The target is a KTSC domain-containing protein: MKRYRNLDGNSGVTAYECGDGFIRIRFINGDTYEYTDEATGPEHVANLRQLARAGRGLATYVSRFVHDDYARKF

The starting binder is a nanobody: EVQLVESGGGVVQPGGSLRLSCAASGFTLSSTFNYWYRQAAGIERELIASILLPNIIKYVDSVKGRFTISRDNSENTMYLQMNSLRAEDTGLYYCTAEDLGSASPLEPGVEYWGQGTLVTVSS

Computed backbone of the complex, before any changes:
């Protein structure tokens, strides 16, 4: 996984992993969520990847637009 | 002091155009997620347009192709260009900014609201 830069300084996201048709996001509480084109939608997955690479707004996007539409939780 | 001030509302005929402005002060607009909402009488406020990054822009289906959200970072101002206006577009239009620093996975961040600008589409 890549370290999330957390440019705003108070995000609960620590790391992310991008792959073909998915993104996995690890939160500070230790949980990891996987979002996929199938479960979450390809537009959301693409946006999550852009925000993860940008280092800001990732948790906000999840809570506001994705909610609990993850494919898996680890 | 954090402020958002909408302007540009007015009375317009169907098929007409208006450009709404949202001037921000007390914070940097591009450090936030930014939204336009509208509220018709007797209806809940509706999120109609979002600008999250320069290249992440979302619209509700009823305005796609007619409305364009944009942001001018040098003026700390967001815009909503509204074309091909219809009677159902009548309502009070609000701009907002969502503070990314206060968000959690379960809760959106603090959202700051303007006072609204009225758009009336009537013949």
């Amino acid at each position: 996984m890549k370290r999330y830069r957390n440019l705003d300084g108070n995000s609960g996201v620590t790391a992310y992993e991008c792959g073909d048709g998915f993104i996995r996001i690890r939160f500070i509480n230790g949980d990891t969520y996987e979002y996929t084109d199938e479960a979450t939608g390809p537009e959301h997955v693409a946006n999550l990847r852009q925000l993860a690479r940008a280092g800001r707004g990732l948790a906000t996007y999840v809570s506001r637009f994705v909610h609990d539409d993850y494919a898996r939780k680890f | 002091e954090v402020q958002l001030v909408e302007s540009g509302g007015g009375v317009v005929q169907p098929g007409g155009s208006l450009r709404l402005s949202c001037a921000a002060s007390g914070f940097t607009l591009s450090s936030t997620f930014n939204y336009w909402y509208r509220q018709a009488a007797g209806i809940e406020r509706e999120l109609i347009a979002s600008i999250l990054l320069p290249n992440i822009i979302k619209y509700v289906d009823s305005v796609k192709g007619r409305f364009t959200i944009s942001r001018d970072n040098s003026e700390n101002t967001m815009y909503l260009q509204m074309n091909s206006l219809r009677a159902e577009d009548t309502g009070l239009y609000y701009c907002t900014a969502e503070d990314l620093g206060s968000a959690s996975p379960l809760e959106p961040g603090v959202e700051y609201w303007g006072q609204g600008t009225l758009v009336t589409v009537s013949s």

The site is largely helical, with loops and a little strand surface alongside. Residues are numbered sequentially along each chain, not by an antibody scheme. At the start, target Arg64 forms salt bridges with binder Glu98 and Glu111 and hydrogen bonds with binder Tyr35 and Tyr37. Binder Phe33, in CDR1, rests on target Leu51, Gly57 and Thr60. CDR2 meets the target helices around Gln50 and Phe65, while CDR3 reaches toward target Asp8 and Phe27. All structures here are computed, so every effect on binding is a prediction rather than a measurement.

The first design, K58T in CDR2, is computed to be neutral. Binder Lys58 pairs with target Glu43 and lies against Phe65, whereas the shorter threonine holds no steady contact. That salt bridge therefore seems dispensable. The start remains the running best.

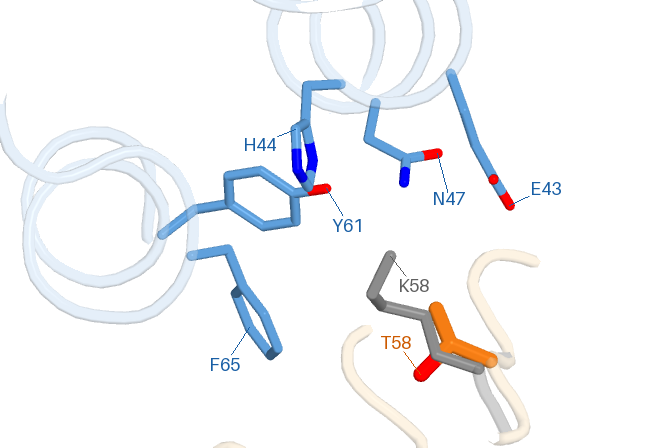
K58T is shown with the old side chain gray, the new one orange, and target Glu43, His44, Asn47, Tyr61 and Phe65 blue. These views use one predicted model apiece and draw its polar contacts as dashes; the text follows the consensus of the predictions, so the two can differ.

E98R, in CDR3, is computed to be unfavorable. The glutamate sits against target Thr60 and pairs with Arg64, while the arginine cannot be placed reliably. The likely cost is replacing a charge partner of target Arg64 with another positive charge.

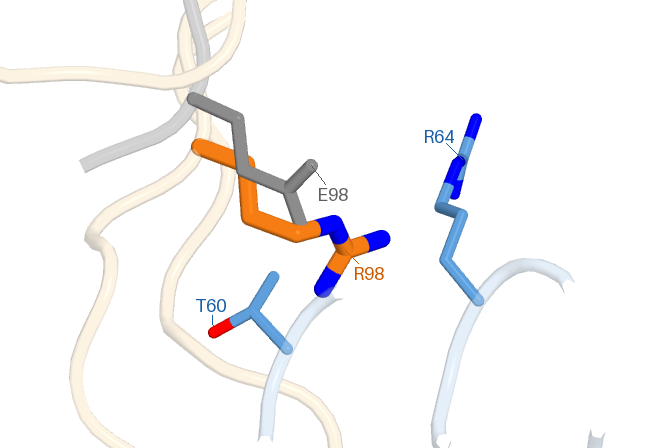
E98R is shown beside target Thr60 and Arg64.

For N55D+L100V, the computed effect is neutral. In CDR2, Asp55 preserves the asparagine's hydrogen bond to target Gln50. In CDR3, Val100 still covers target Gly57 and Thr60 but no longer reaches Asp8, and the backbone of binder Gly101 gains a hydrogen bond to target Thr60. Neither mutation is kept.

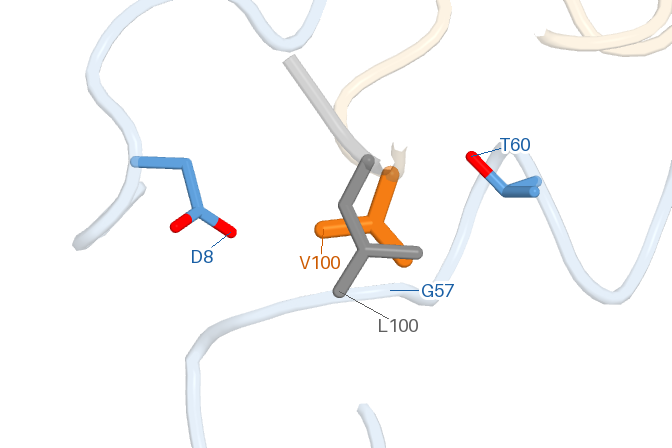
L100V is shown with target Asp8, Gly57 and Thr60.

S102A+A103L, both in CDR3, is computed to be strongly favorable. Where Ser102 only grazes target Asn10, Ala102 settles on target Ala59 and forms a backbone-to-backbone hydrogen bond with Gly12. Leu103 trades the alanine's contact with target Thr60 for glancing ones around Gly12 and Phe27. Elsewhere, binder Ser30 and Leu53 gain contacts, and Lys58 loses its salt bridge. The loop plausibly seats better, though neither mutation can be credited alone. Both enter the running best.

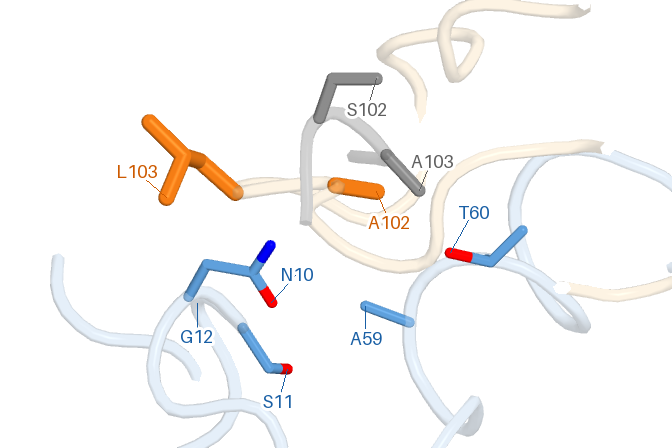
S102A+A103L is shown near target Asn10, Gly12, Ala59 and Thr60, with the old binder laid onto the new pose.

L103V+P108R, also in CDR3, is computed to make little difference and is set aside. Val103 fits more closely against target Gly12. Arg108 lies along target Ser63, which proline only brushes, and along Arg64. Repulsion between the arginines may offset the added packing.

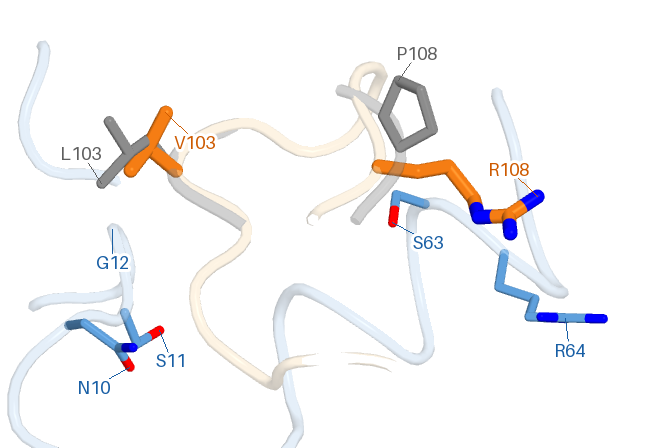
L103V+P108R is shown with target Asn10, Ser11, Gly12, Ser63 and Arg64.

The CDR3 pair L100E+L106D is computed to be strongly unfavorable. Leu100 rests on target Gly57 and Thr60, and Leu106 on target Asp68. Glu100 makes new hydrogen bonds to target Tyr4 and the backbone of Gly57 and Leu58, but it approaches target Asp8, just as Asp106 approaches Asp68. Placing acids beside acids probably costs more than the hydrogen bonds return.

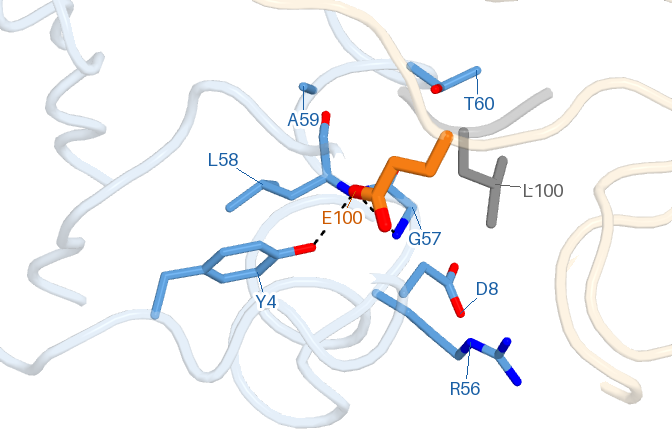
L100E is shown among target Tyr4, Asp8, Arg56, Gly57, Leu58 and Thr60.

L53T, in CDR2, is computed to be favorable and joins the running best. Leucine lies across target Gln50, Leu51 and Ala54. Threonine instead hydrogen-bonds to Gln50, taking over from binder Asn55, while binder Lys58 regains its salt bridge and Ser30 loses its bond to target Arg56. A small polar residue may suit this partly polar surface better than a large hydrophobic one.

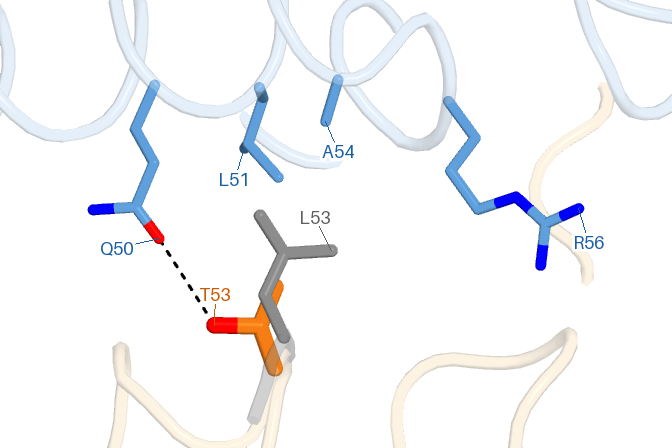
L53T is shown with target Gln50, Leu51, Ala54 and Arg56.

Nearby in CDR2, I56H is computed to be unfavorable. Isoleucine spans target Asn47, Gln50 and Leu51, whereas histidine offers only a hydrogen bond to Asn47. Binder Thr53 also lets go of target Gln50, and binder Lys58 of target Tyr61. The polar contact apparently cannot replace close packing along this helix.

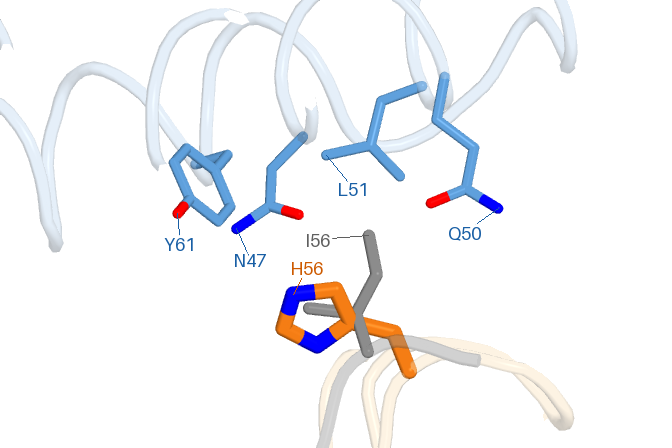
I56H is shown against target Asn47, Gln50, Leu51 and Tyr61.

With F33D+I56N, the computed effect is strongly unfavorable. In the running best, Phe33 covers target Leu51, Gly57, Thr60 and Tyr61, next to the patch under binder Ile56. Neither replacement has a dependable modeled position, so the loss of hydrophobic packing is a reasonable guess at the cause.

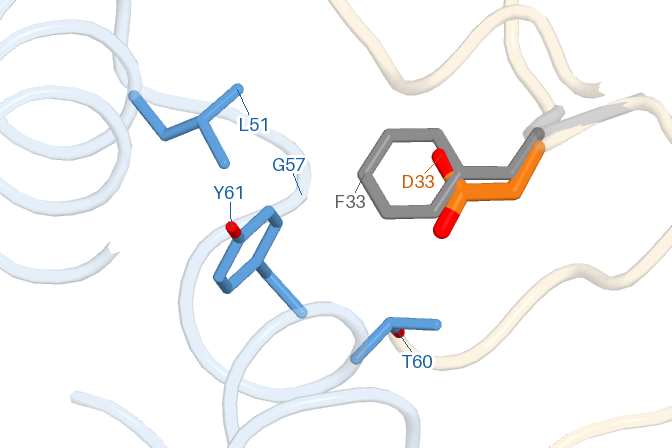
F33D is shown near target Leu51, Gly57, Thr60 and Tyr61, with the variant laid onto the earlier design's pose.

L106S is computed to be neutral, and leucine stays. Serine gives up the contact with target Asp68 and only skims Ser63, while binder Pro105 leaves target Val62. The leucine's packing seems to contribute little.

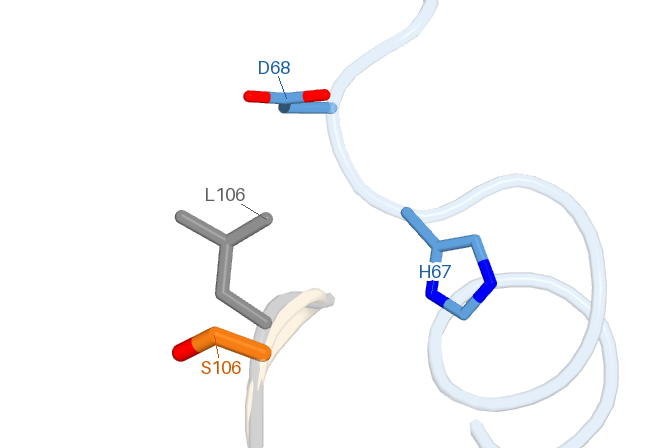
L106S is shown beside target His67 and Asp68.

I56E+A102L is computed to be strongly unfavorable. Glu56 keeps none of the isoleucine's contacts with the target helix, and binder Thr53 and Lys58 lose their hydrogen bonds. Leu102 retains the backbone bond to target Gly12 and touches Thr60 as well as Ala59. The visible losses are in CDR2, but the larger residue at binder position 102 may share the blame.

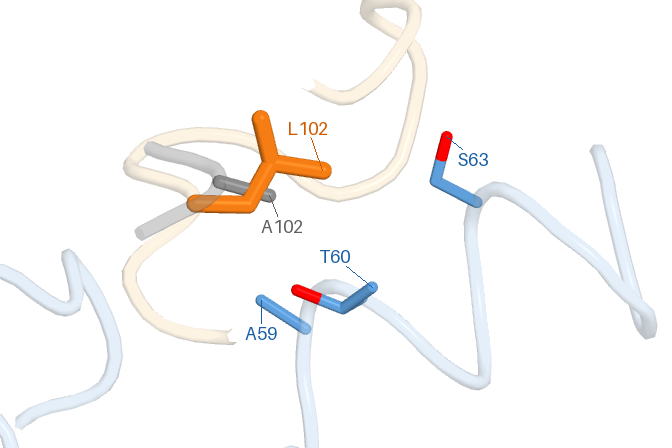
A102L is shown with target Ala59, Thr60 and Ser63.

For Y35K+P108L, the computed outcome is strongly unfavorable. Tyr35, in CDR1, lies against target Arg64 and Phe65, and lysine replaces that ring with a positive charge near the arginine. Binder Phe33 also shifts from its usual patch toward those residues. Leu108 adds packing on target Ser63 and Arg64, but repulsion and lost aromatic contact plausibly dominate.

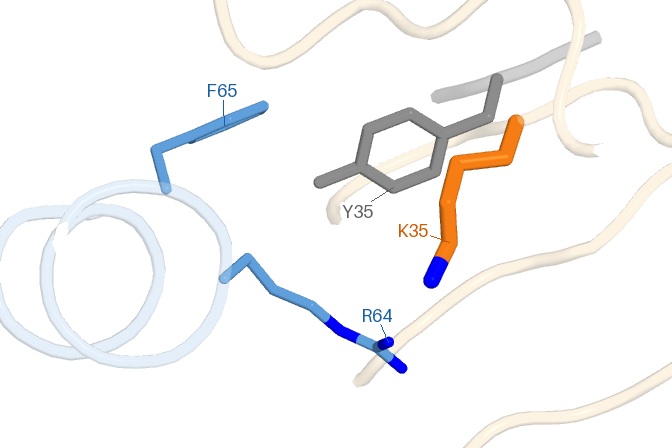
Y35K is shown beside target Arg64 and Phe65.

S30T, in CDR1, is computed to be neutral and is not kept. Serine and threonine both merely graze target Arg56, so the extra methyl group seems to have little to act on.

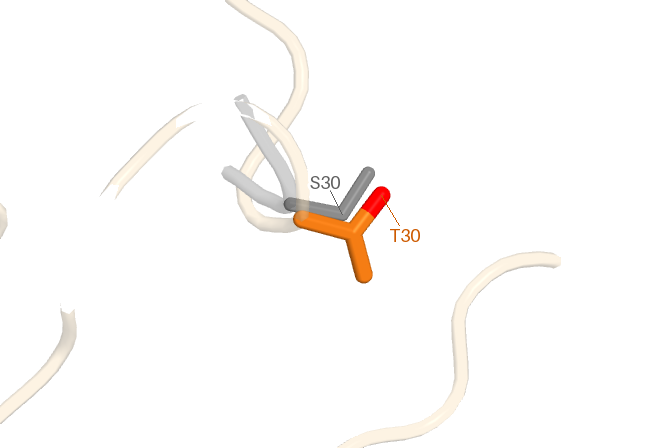
S30T is shown with no target residue close enough to be drawn.

In CDR3, D99K+A102Y is computed to be unfavorable. Binder position 99 has only marginal target contact as either aspartate or lysine. Tyr102 keeps the bond to target Gly12 and spreads from Ala59 onto Thr60 and Ser63, while the backbone hydrogen bonds of binder residues 100 and 101 rearrange. The contacts do not clearly explain the result.

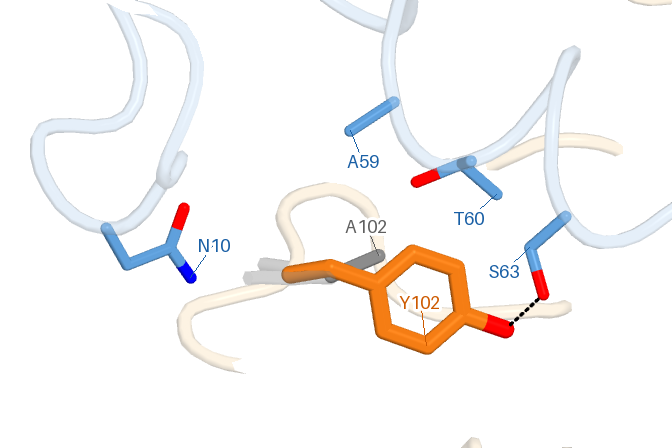
A102Y is shown with target Asn10, Ala59, Thr60 and Ser63.

G101L, in the same loop, is computed to be unfavorable. Glycine lightly touches target Asn10, Ser11 and Thr60. Leucine presses against Asp8 and Asn10, but hydrogen bonds are lost from the binder's Leu100 backbone to target Thr60 and from its Thr53 to target Gln50. Glycine may allow a loop shape that a side chain disturbs.

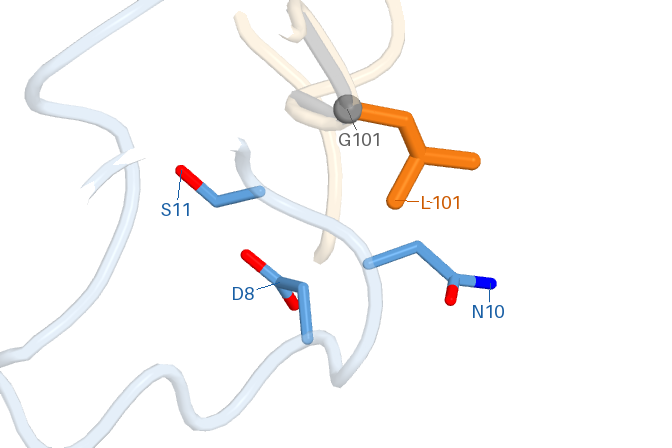
G101L is shown near target Asp8, Asn10 and Ser11.

The computed effect of I56H+A102K is strongly unfavorable. His56 again contacts target Asn47 while giving up Gln50 and Leu51. Lys102 keeps the bond to target Gly12 and extends over Thr60 and Ser63. Because the pair fares worse than I56H alone, the lysine appears to add its own cost, perhaps through crowding or charge.

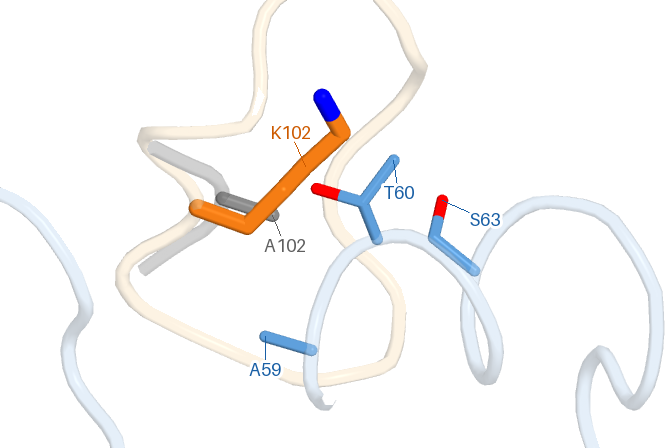
A102K is shown against target Ala59, Thr60 and Ser63.

S31A+G101K is computed to be unfavorable. In CDR1, either residue at position 31 just brushes target Asp8 and Arg56. Lys101 leans on target Asn10, while binder Leu100 again loses its backbone bond to target Thr60 and binder Leu106 leaves target Asp68. The resemblance to G101L points toward the loss of glycine.

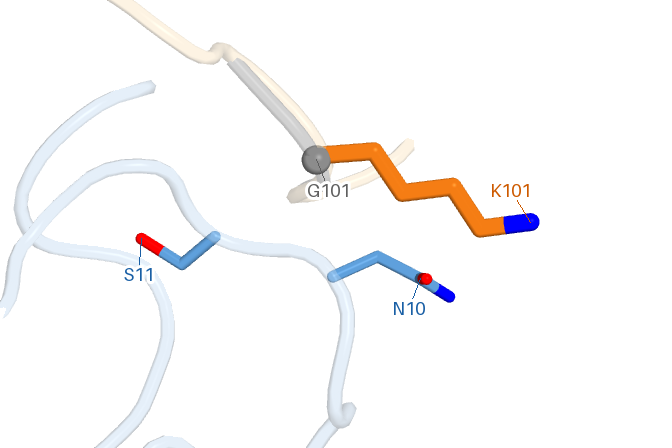
G101K is shown beside target Asn10 and Ser11.

L100Y+L106R is computed to be favorable, and both mutations pass into the running best. Tyr100 keeps the leucine's contact with target Gly57, leaves Thr60, and covers Asp8 and Arg56. Arg106 turns simple packing on target Asp68 into a salt bridge. Broader coverage, charge pairing or both may explain the gain, which comes despite lost contacts from binder Phe33, Thr53 and Lys58 to target Leu51, Gln50 and Glu43, respectively.

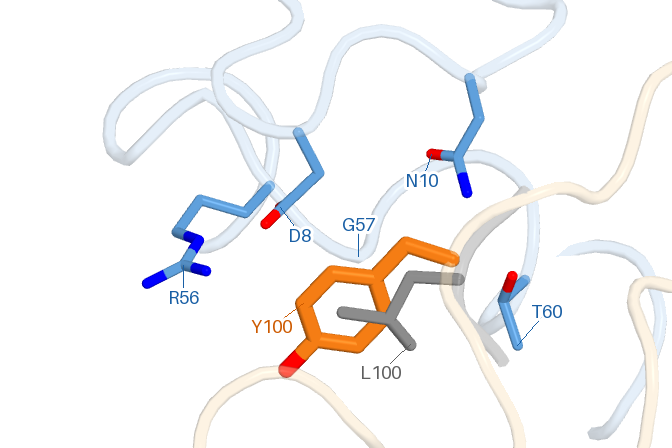
L100Y is shown with target Asp8, Asn10, Arg56, Gly57 and Thr60.

Y100E is computed to be strongly unfavorable. Glutamate still lies against target Arg56 and Gly57, and hydrogen bonds form to Gly57 and Thr60. However, a negative charge now replaces the ring beside target Asp8. This single mutation supports the repulsion suspected in L100E+L106D.

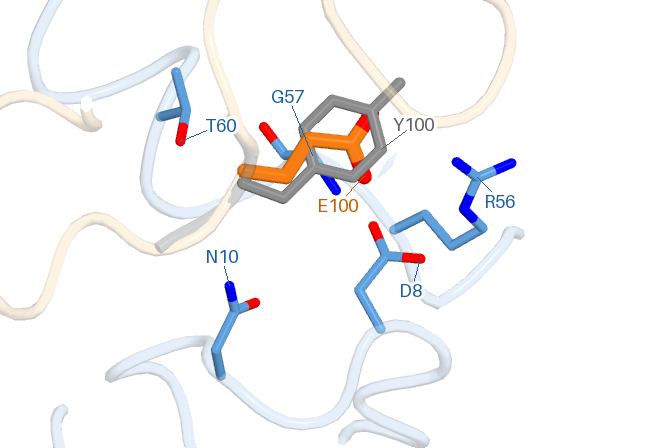
Y100E is shown among target Asp8, Asn10, Arg56, Gly57 and Thr60.

The best design overall carries L53T+L100Y+S102A+A103L+L106R. It is computed to be strongly favorable relative to the start, and its interface is modeled with confidence.

Its sequence is: EVQLVESGGGVVQPGGSLRLSCAASGFTLSSTFNYWYRQAAGIERELIASILTPNIIKYVDSVKGRFTISRDNSENTMYLQMNSLRAEDTGLYYCTAEDYGALSPREPGVEYWGQGTLVTVSS

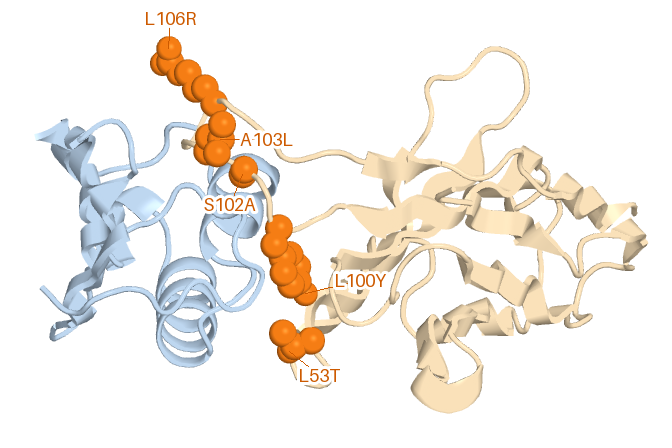
The final complex is shown with the target pale blue, the binder pale orange, and side chains that differ from the start as orange spheres.

The predictions favor a binder that surrounds target Arg64 with acidic and aromatic side chains: Glu98 and Glu111 for salt bridges, Tyr35 for packing and framework Tyr37 for a hydrogen bond. They also favor hydrophobic cover on the target helices from binder Phe33 and Ile56, with a small polar threonine at position 53. Binder Leu52 and Pro105 add packing, although they, like Tyr37 and Glu111, are never varied.

In CDR3, the favored arrangement is glycine at 101 followed by alanine and leucine, with the Ala102 backbone bonded to target Gly12. Tyrosine at 100 and arginine at 106, facing target Asp8 and Asp68 respectively, are favored as a pair. Binder positions 30, 55 and 58 appear tolerant of the mutations tried.

The predictions argue against an acid at binder position 100, a positive charge at 35 or 98, and polar replacements at 33 or 56. They also discourage bulky residues at 101 and probably 102, even when these add contacts. The evidence for positions 33, 35 and 102 comes only from paired mutations and is less certain.